User: The target is dephospho-CoA kinase from Synechococcales: MSPSARWNSQQRRIGLTGGIATGKSSVGRYLAALGLPVLDADRFAHEALAPGSKGEAAVLKRYGPRVAAPSDSTIEGSKNNSGINRKALGSIVFNAPDELLWLEQLIHPYVRARFDEALVGLNDEPTVVLMIPLLFEANLTGLCSEVWVVHCQPQQQIERIQKRDGLNEAAAKARIDAQWPIAQKQELADQLIDNSGDAGRWDEQIQRLLDTPTGLQTSEELGENP
The starting design is a 79-residue minibinder: MKFFRKSFDLIRELIIQQKAGEITKEEVLVDYDELAKELFQGLVKYYEDNGDDDVDLFNRDFDYILFFLTEFRMAIDSN

Here is the predicted structure of the unmutated complex.
């Protein structure tokens, strides 16, 4: 029986995911430094409502200034876009199903088009990396030929969240608990990247994994890996 | 923030039941709308309870929730 459903073509598509604060971004930066194209789905989601975006303009047109983010423009003459007040927007759309649908229909085509455009621009690349937060939770493993899960010791994860996000311990644990347990992700992953301990310990593991693709076809049969 | 995992798991289960023909798209969407509302309310309460006024962190979590809701709705529509 084949592994769980995966992207099945000649291009190697490494799905890179992991629990919050496990070091997924450091692994992604390492892969980018090796010359691999890395697509961050997180970035595309944030672009959809970013200041200056078509999404921001559409949201402001529909809901008016009550969903505009506060700005320092209380001083006369400010001309910068302030962005969308997500709390205000959410208070409207999550209490009105037709409005939630409208917002989803605005956002979804943008995010998917950006992701698809980036992938089309990479058709000739033998290997691409897809950084997708909540890859398993959203059932997106079919976009990837193999899935790498970055993990670390639970105590390190808590400490990293506290440092990175300025959260107390209870809040950091709540963020971890919002995702699938790591054991469940490990059961479905093709590869595990251990980011416990000092930085950089995973780099030799990554080099070996790049040389030995997982899936129905190897990169040696289809071309060179970086 | 256990409510994110619980709500995502419940939505995923609804999509599975819909694909199996056990419930209709209309029945799924009623529950989906309630779970989406609970996700947002949970996000707001989480940041209120922890006294964290970091707007960027709230916006990041909000944008994640919204993105994943769009993927779930696509799955509901494609069944």
Where do they meet?

Expert: Binder helix 3 runs along a partly hydrophobic surface, with target Arg86 near one end and Glu104 and Arg112 near the other. Helix 2 covers the target helix bearing Lys87 and Phe94, while helix 1 reaches target Glu137 and the stretch from Ala178 to Trp180. All structures and binding effects here are computed, and none has been checked by experiment.

User: What does Arg12Asp do in binder helix 1?

Expert: It is predicted to be tolerated. Arginine lies against target Glu137 and Trp180 and hydrogen-bonds to the Glu137 backbone, whereas aspartate finds no lasting partner. Those contacts appear dispensable here. The starting design remains the current lead, on which each mutant is built.

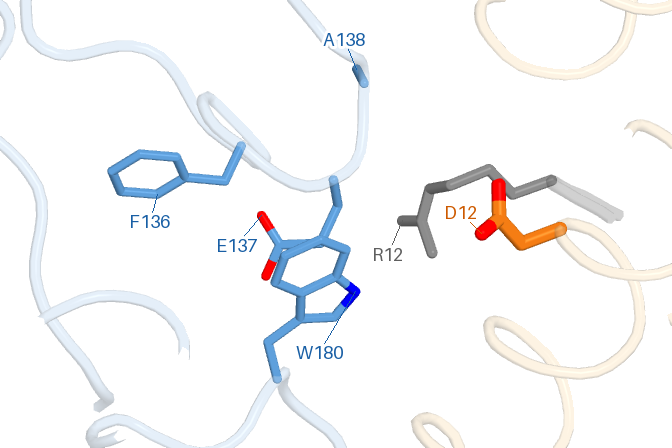
Arg12Asp near target Glu137 and Trp180, with the old side chain gray, the new one orange and target residues blue. In every panel, a dashed line is a polar contact in that particular model; only those that persist from model to model count as bonds in the text.

User: And Val44Tyr, in helix 2?

Expert: This mutation is computed to be strongly unfavorable. Valine rests on target Lys87. Tyrosine also reaches Gly90 and Phe94 and hydrogen-bonds to the Lys87 and Ser91 backbones, but binder Phe40 loses target Lys87 and Gly90, and binder Ala36 loses Phe94. The larger ring probably displaces its neighbors.

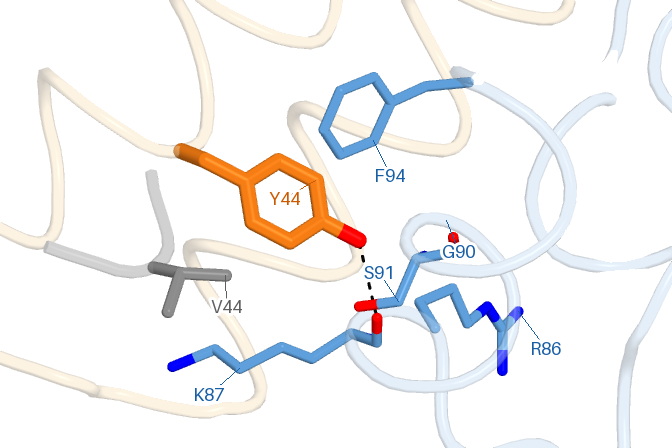
Val44Tyr beside target Lys87, Gly90, Ser91 and Phe94.

User: What about Met74Tyr, in helix 3?

Expert: The mutant is computed to be neutral, so methionine stays. Either side chain sits against target His108, and the ring adds no new partner.

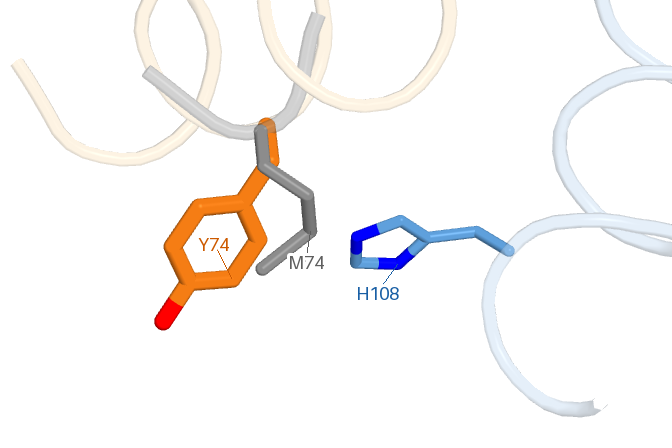
Met74Tyr beside target His108.

User: How does Tyr64Leu fare in the same helix?

Expert: It is predicted to be advantageous and becomes the current lead. Tyrosine touches target Asp42; leucine keeps that contact and adds Pro133. A compact nonpolar side chain may fit better against the proline ring. Elsewhere, binder Asn50 and Phe72 pick up target Ala171 and Ala138, respectively.

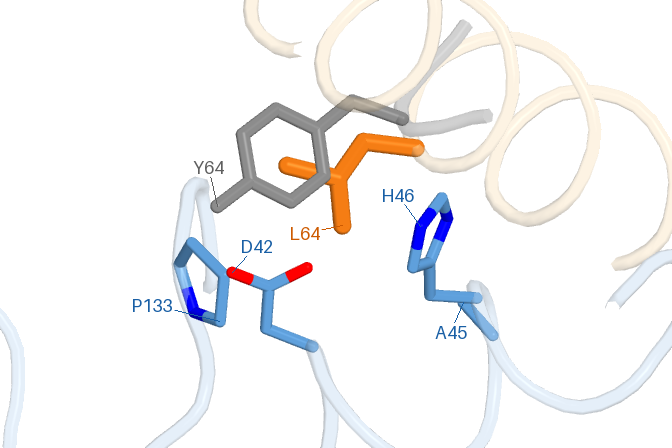
Tyr64Leu among target Asp42, Ala45, His46 and Pro133.

User: What happens with Leu69Asn, further along helix 3?

Expert: The change is predicted to be damaging. Leucine leans on target Phe94, while asparagine only grazes Phe94 and Glu104. A polar amide is probably a poor cover for that aromatic surface.

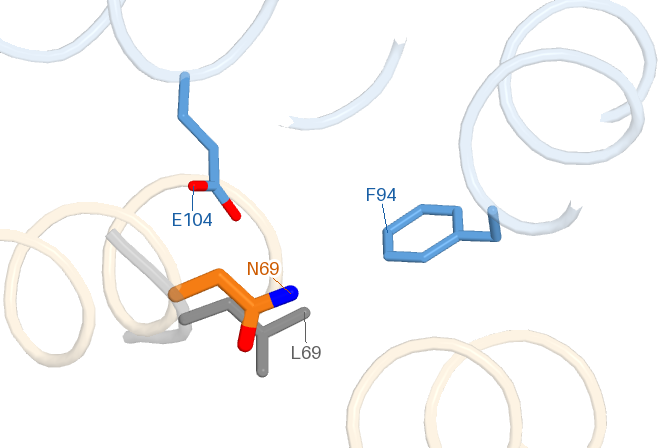
Leu69Asn near target Phe94 and Glu104.

User: And Arg73Tyr, a turn later?

Expert: That mutant is computed to be unfavorable. Arginine lies along target Leu101 and Glu104, forming a salt bridge with the latter. Tyrosine meets target His108 instead, the binder shifts, and binder Tyr32 loses its hydrogen bond to Glu104. The charge pair may help hold the helices in place.

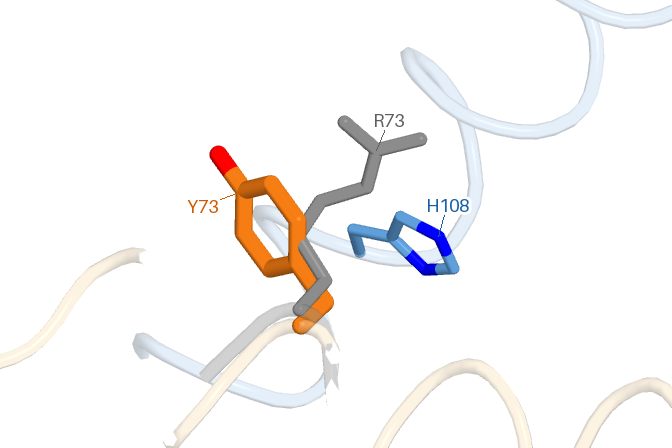
Arg73Tyr near target His108, with the old binder superimposed on the new pose.

User: What does Asn59Glu do, early in helix 3?

Expert: It is predicted to be tolerated, with no gain, and is not carried forward. Asparagine already touches target Arg86, and glutamate adds a salt bridge to it. Binder Tyr46 and Asn50 meanwhile lose target Ala171, which may offset the new attraction.

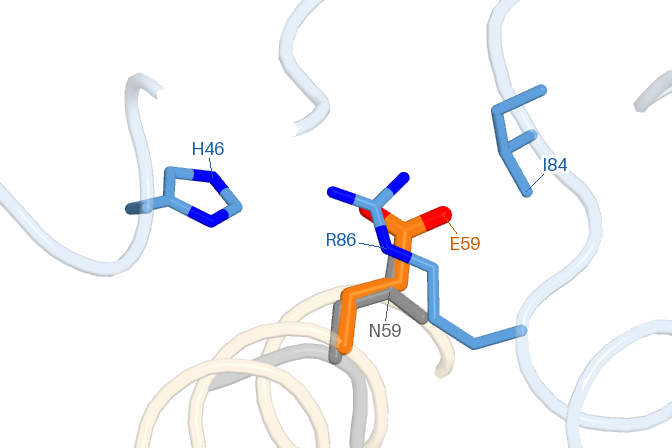
Asn59Glu near target His46, Ile84 and Arg86.

User: How about Arg73Ile?

Expert: Isoleucine here is predicted to be damaging. Like tyrosine, it trades target Leu101 and Glu104 for His108 as the binder moves, and binder Phe40 and Val44 come away from target Lys87. Neither an aromatic nor an aliphatic residue replaces arginine, suggesting that its charge and reach matter.

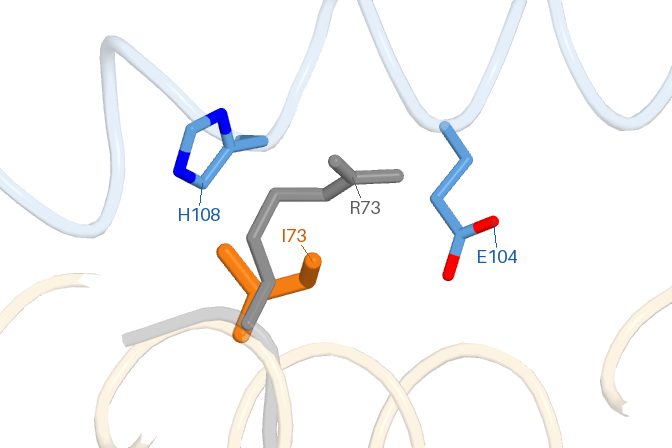
Arg73Ile near target Glu104 and His108, with the old binder overlaid on the new pose.

User: What is the effect of Phe62Asp, in helix 3?

Expert: It is computed to be highly unfavorable. The ring nestles among target Arg86, Leu89, Gly90 and Phe94. Aspartate instead pairs with target Arg164 in an altered pose, and binder Ala36 loses Phe94. A carboxylate is costly to bury, which may drive it from this largely nonpolar patch.

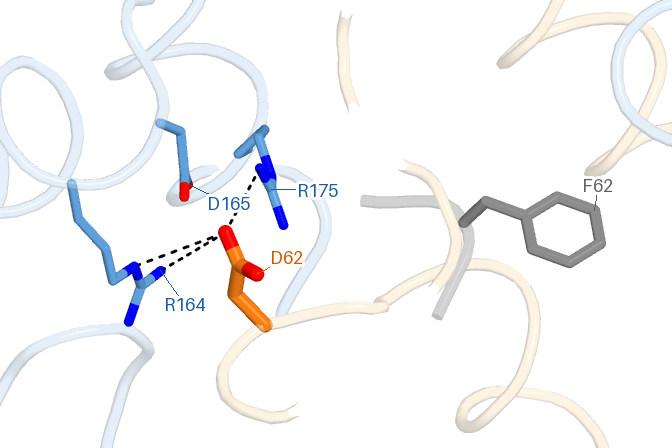
Phe62Asp with target Arg164, Asp165 and Arg175, the old binder superimposed on the new pose.

User: And Phe62Ser?

Expert: Serine is predicted to be tolerated, though the current lead keeps phenylalanine. Of the ring's partners, serine retains only target Arg86, yet the binder stays put. The aspartate result therefore seems to reflect the added charge more than the missing ring.

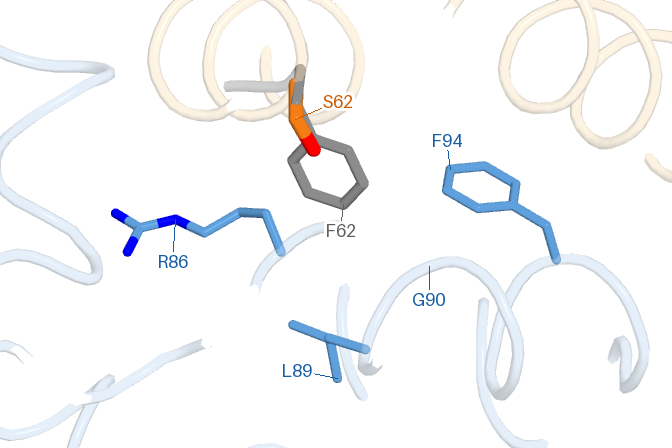
Phe62Ser among target Arg86, Leu89, Gly90 and Phe94.

User: What about Phe67Thr, midway along helix 3?

Expert: This mutation is computed to be unfavorable. Phenylalanine spans target Ala45 and Val111, while threonine touches Asp42 instead. The binder repositions, and helix 2 gives up contacts with target Phe94, Asn95 and Pro97. Threonine is probably too short to fill the hydrophobic space.

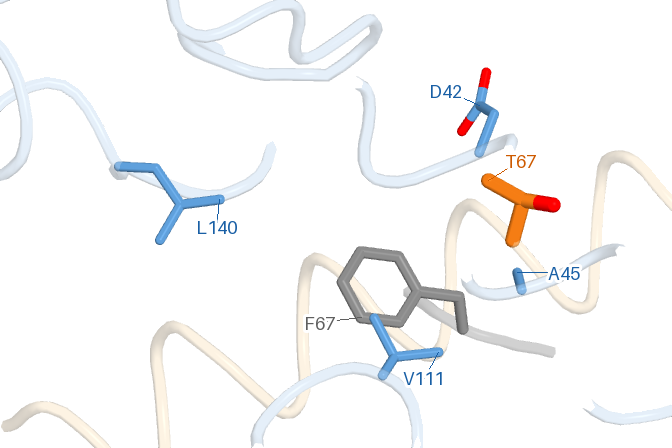
Phe67Thr among target Asp42, Ala45, Val111 and Leu140.

User: How does Asp63Leu do, a turn earlier?

Expert: It is predicted to be severely damaging. Aspartate hydrogen-bonds to target His46 and forms a salt bridge with Arg86. Leucine still touches both but can make neither bond, so this spot appears to need a polar, charge-matched partner.

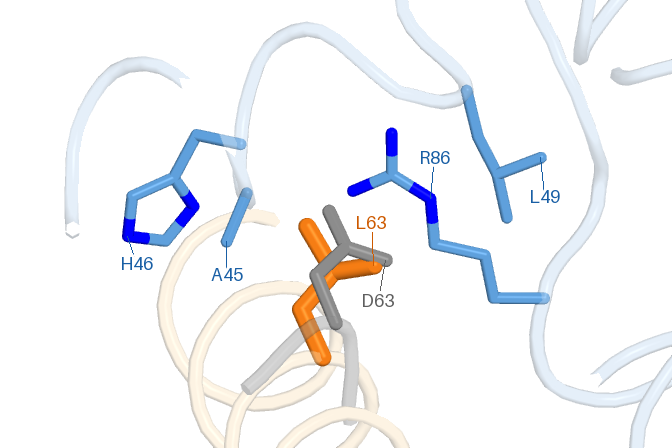
Asp63Leu near target Ala45, His46, Leu49 and Arg86.

User: And Phe68Lys, also in helix 3?

Expert: The mutant is computed to be about neutral, leaving the current lead unchanged. Phenylalanine covers target Pro133, Leu134 and Ala138, whereas lysine has no stable partner. The pose changes, with binder Arg5 moving from target Ala178 to Arg164 and binder Phe67 gaining target Ala41 and Asp42. The contacts do not clearly explain why this costs so little.

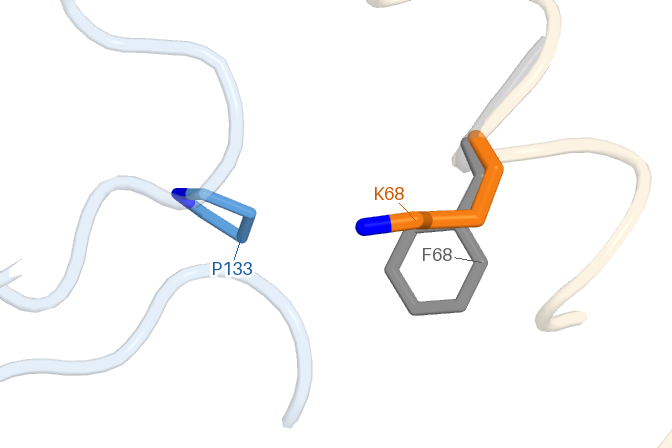
Phe68Lys near target Pro133, with the old binder overlaid on the new pose.

User: What does Tyr32His do in helix 2?

Expert: Histidine is predicted to be damaging. Tyrosine rests against target Glu104 and hydrogen-bonds to it, but histidine merely brushes it, probably for lack of reach. Binder Asp33 also loses target Pro97.

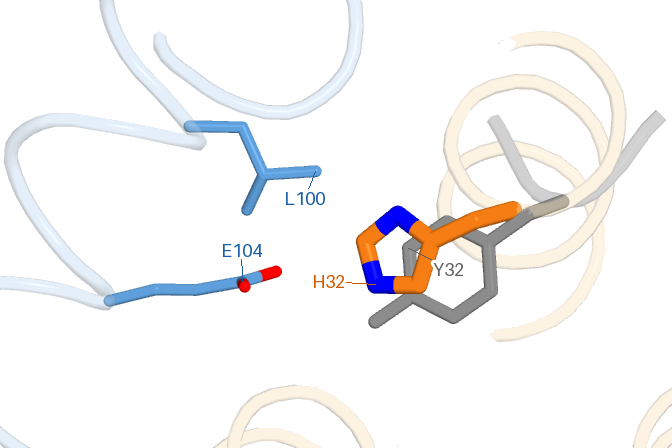
Tyr32His near target Leu100 and Glu104.

User: How about Phe4Met, in helix 1?

Expert: It is computed to be favorable and joins Tyr64Leu in the current lead. Both side chains touch target Ala178, so the local contact does not explain the gain. Elsewhere, binder Lys2 gains target Asp177, binder Leu64 gains Leu134 and binder Phe68 gains Glu137, while some contacts with target Ala171 and Arg175 disappear. Flexible methionine may let the binder settle differently.

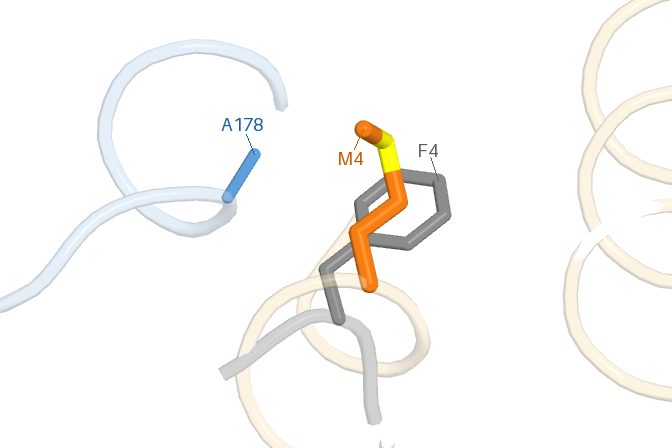
Phe4Met beside target Ala178.

User: And Phe72Arg, in helix 3?

Expert: This mutant is predicted to be advantageous and becomes the current lead. Phenylalanine only skims target Glu137, whereas arginine lies against Ala138 and hydrogen-bonds to its backbone. A long hydrogen-bond donor seems well suited to this loop. Helix 1 may contribute too: binder Arg5 and Arg12 gain hydrogen bonds to the backbones of target Ala178 and Phe136, respectively, and binder Phe8 reaches target Leu134.

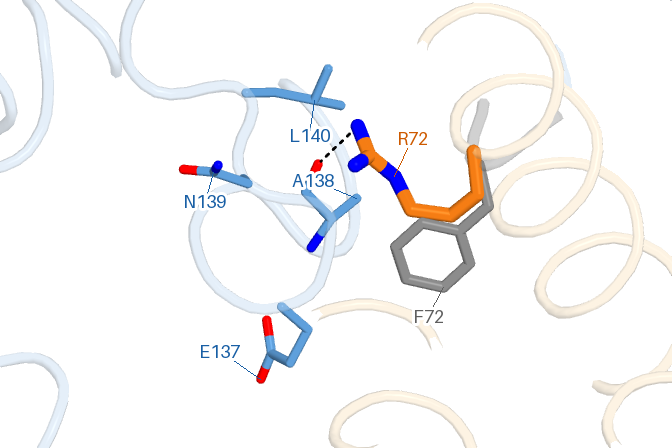
Phe72Arg near target Glu137, Ala138, Asn139 and Leu140.

User: Where does that leave the design?

Expert: The best design carries Phe4Met, Tyr64Leu and Phe72Arg. It is computed to be far more favorable than the start, with a confidently predicted interface.
Its sequence is: MKFMRKSFDLIRELIIQQKAGEITKEEVLVDYDELAKELFQGLVKYYEDNGDDDVDLFNRDFDLILFFLTERRMAIDSN

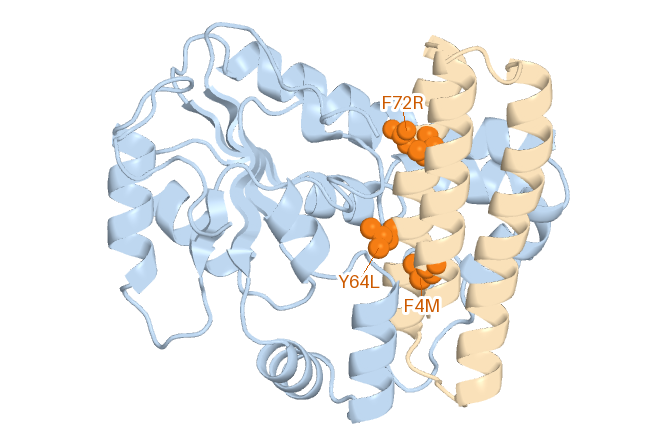
The final complex, with the target pale blue, the binder pale orange and the Phe4Met, Tyr64Leu and Phe72Arg side chains as orange spheres.

User: What does this target want from a binder?

Expert: The predictions favor a helix 3 with a hydrophobic middle and matched charges on either side. Binder Asp63 pairs with target Arg86, and binder Arg73 with target Glu104, supported by Tyr32 from helix 2. Between them, they favor leucine at binder position 64 against target Pro133, a large hydrophobe at 67 against Ala45 and Val111, and a nonpolar residue at 69 against Phe94. They also prefer arginine at binder position 72, reaching the target Ala138 backbone, and methionine at 4.

Binder positions 12, 59, 68 and 74 each accept the replacement tried, and 62 accepts serine. The predictions argue against aspartate at 62, a bulky ring at 44, small polar residues at 67 or 69, and removing the salt bridges or hydrogen bonds at 32, 63 and 73. They favor a new contact only when the rest of the interface accommodates it.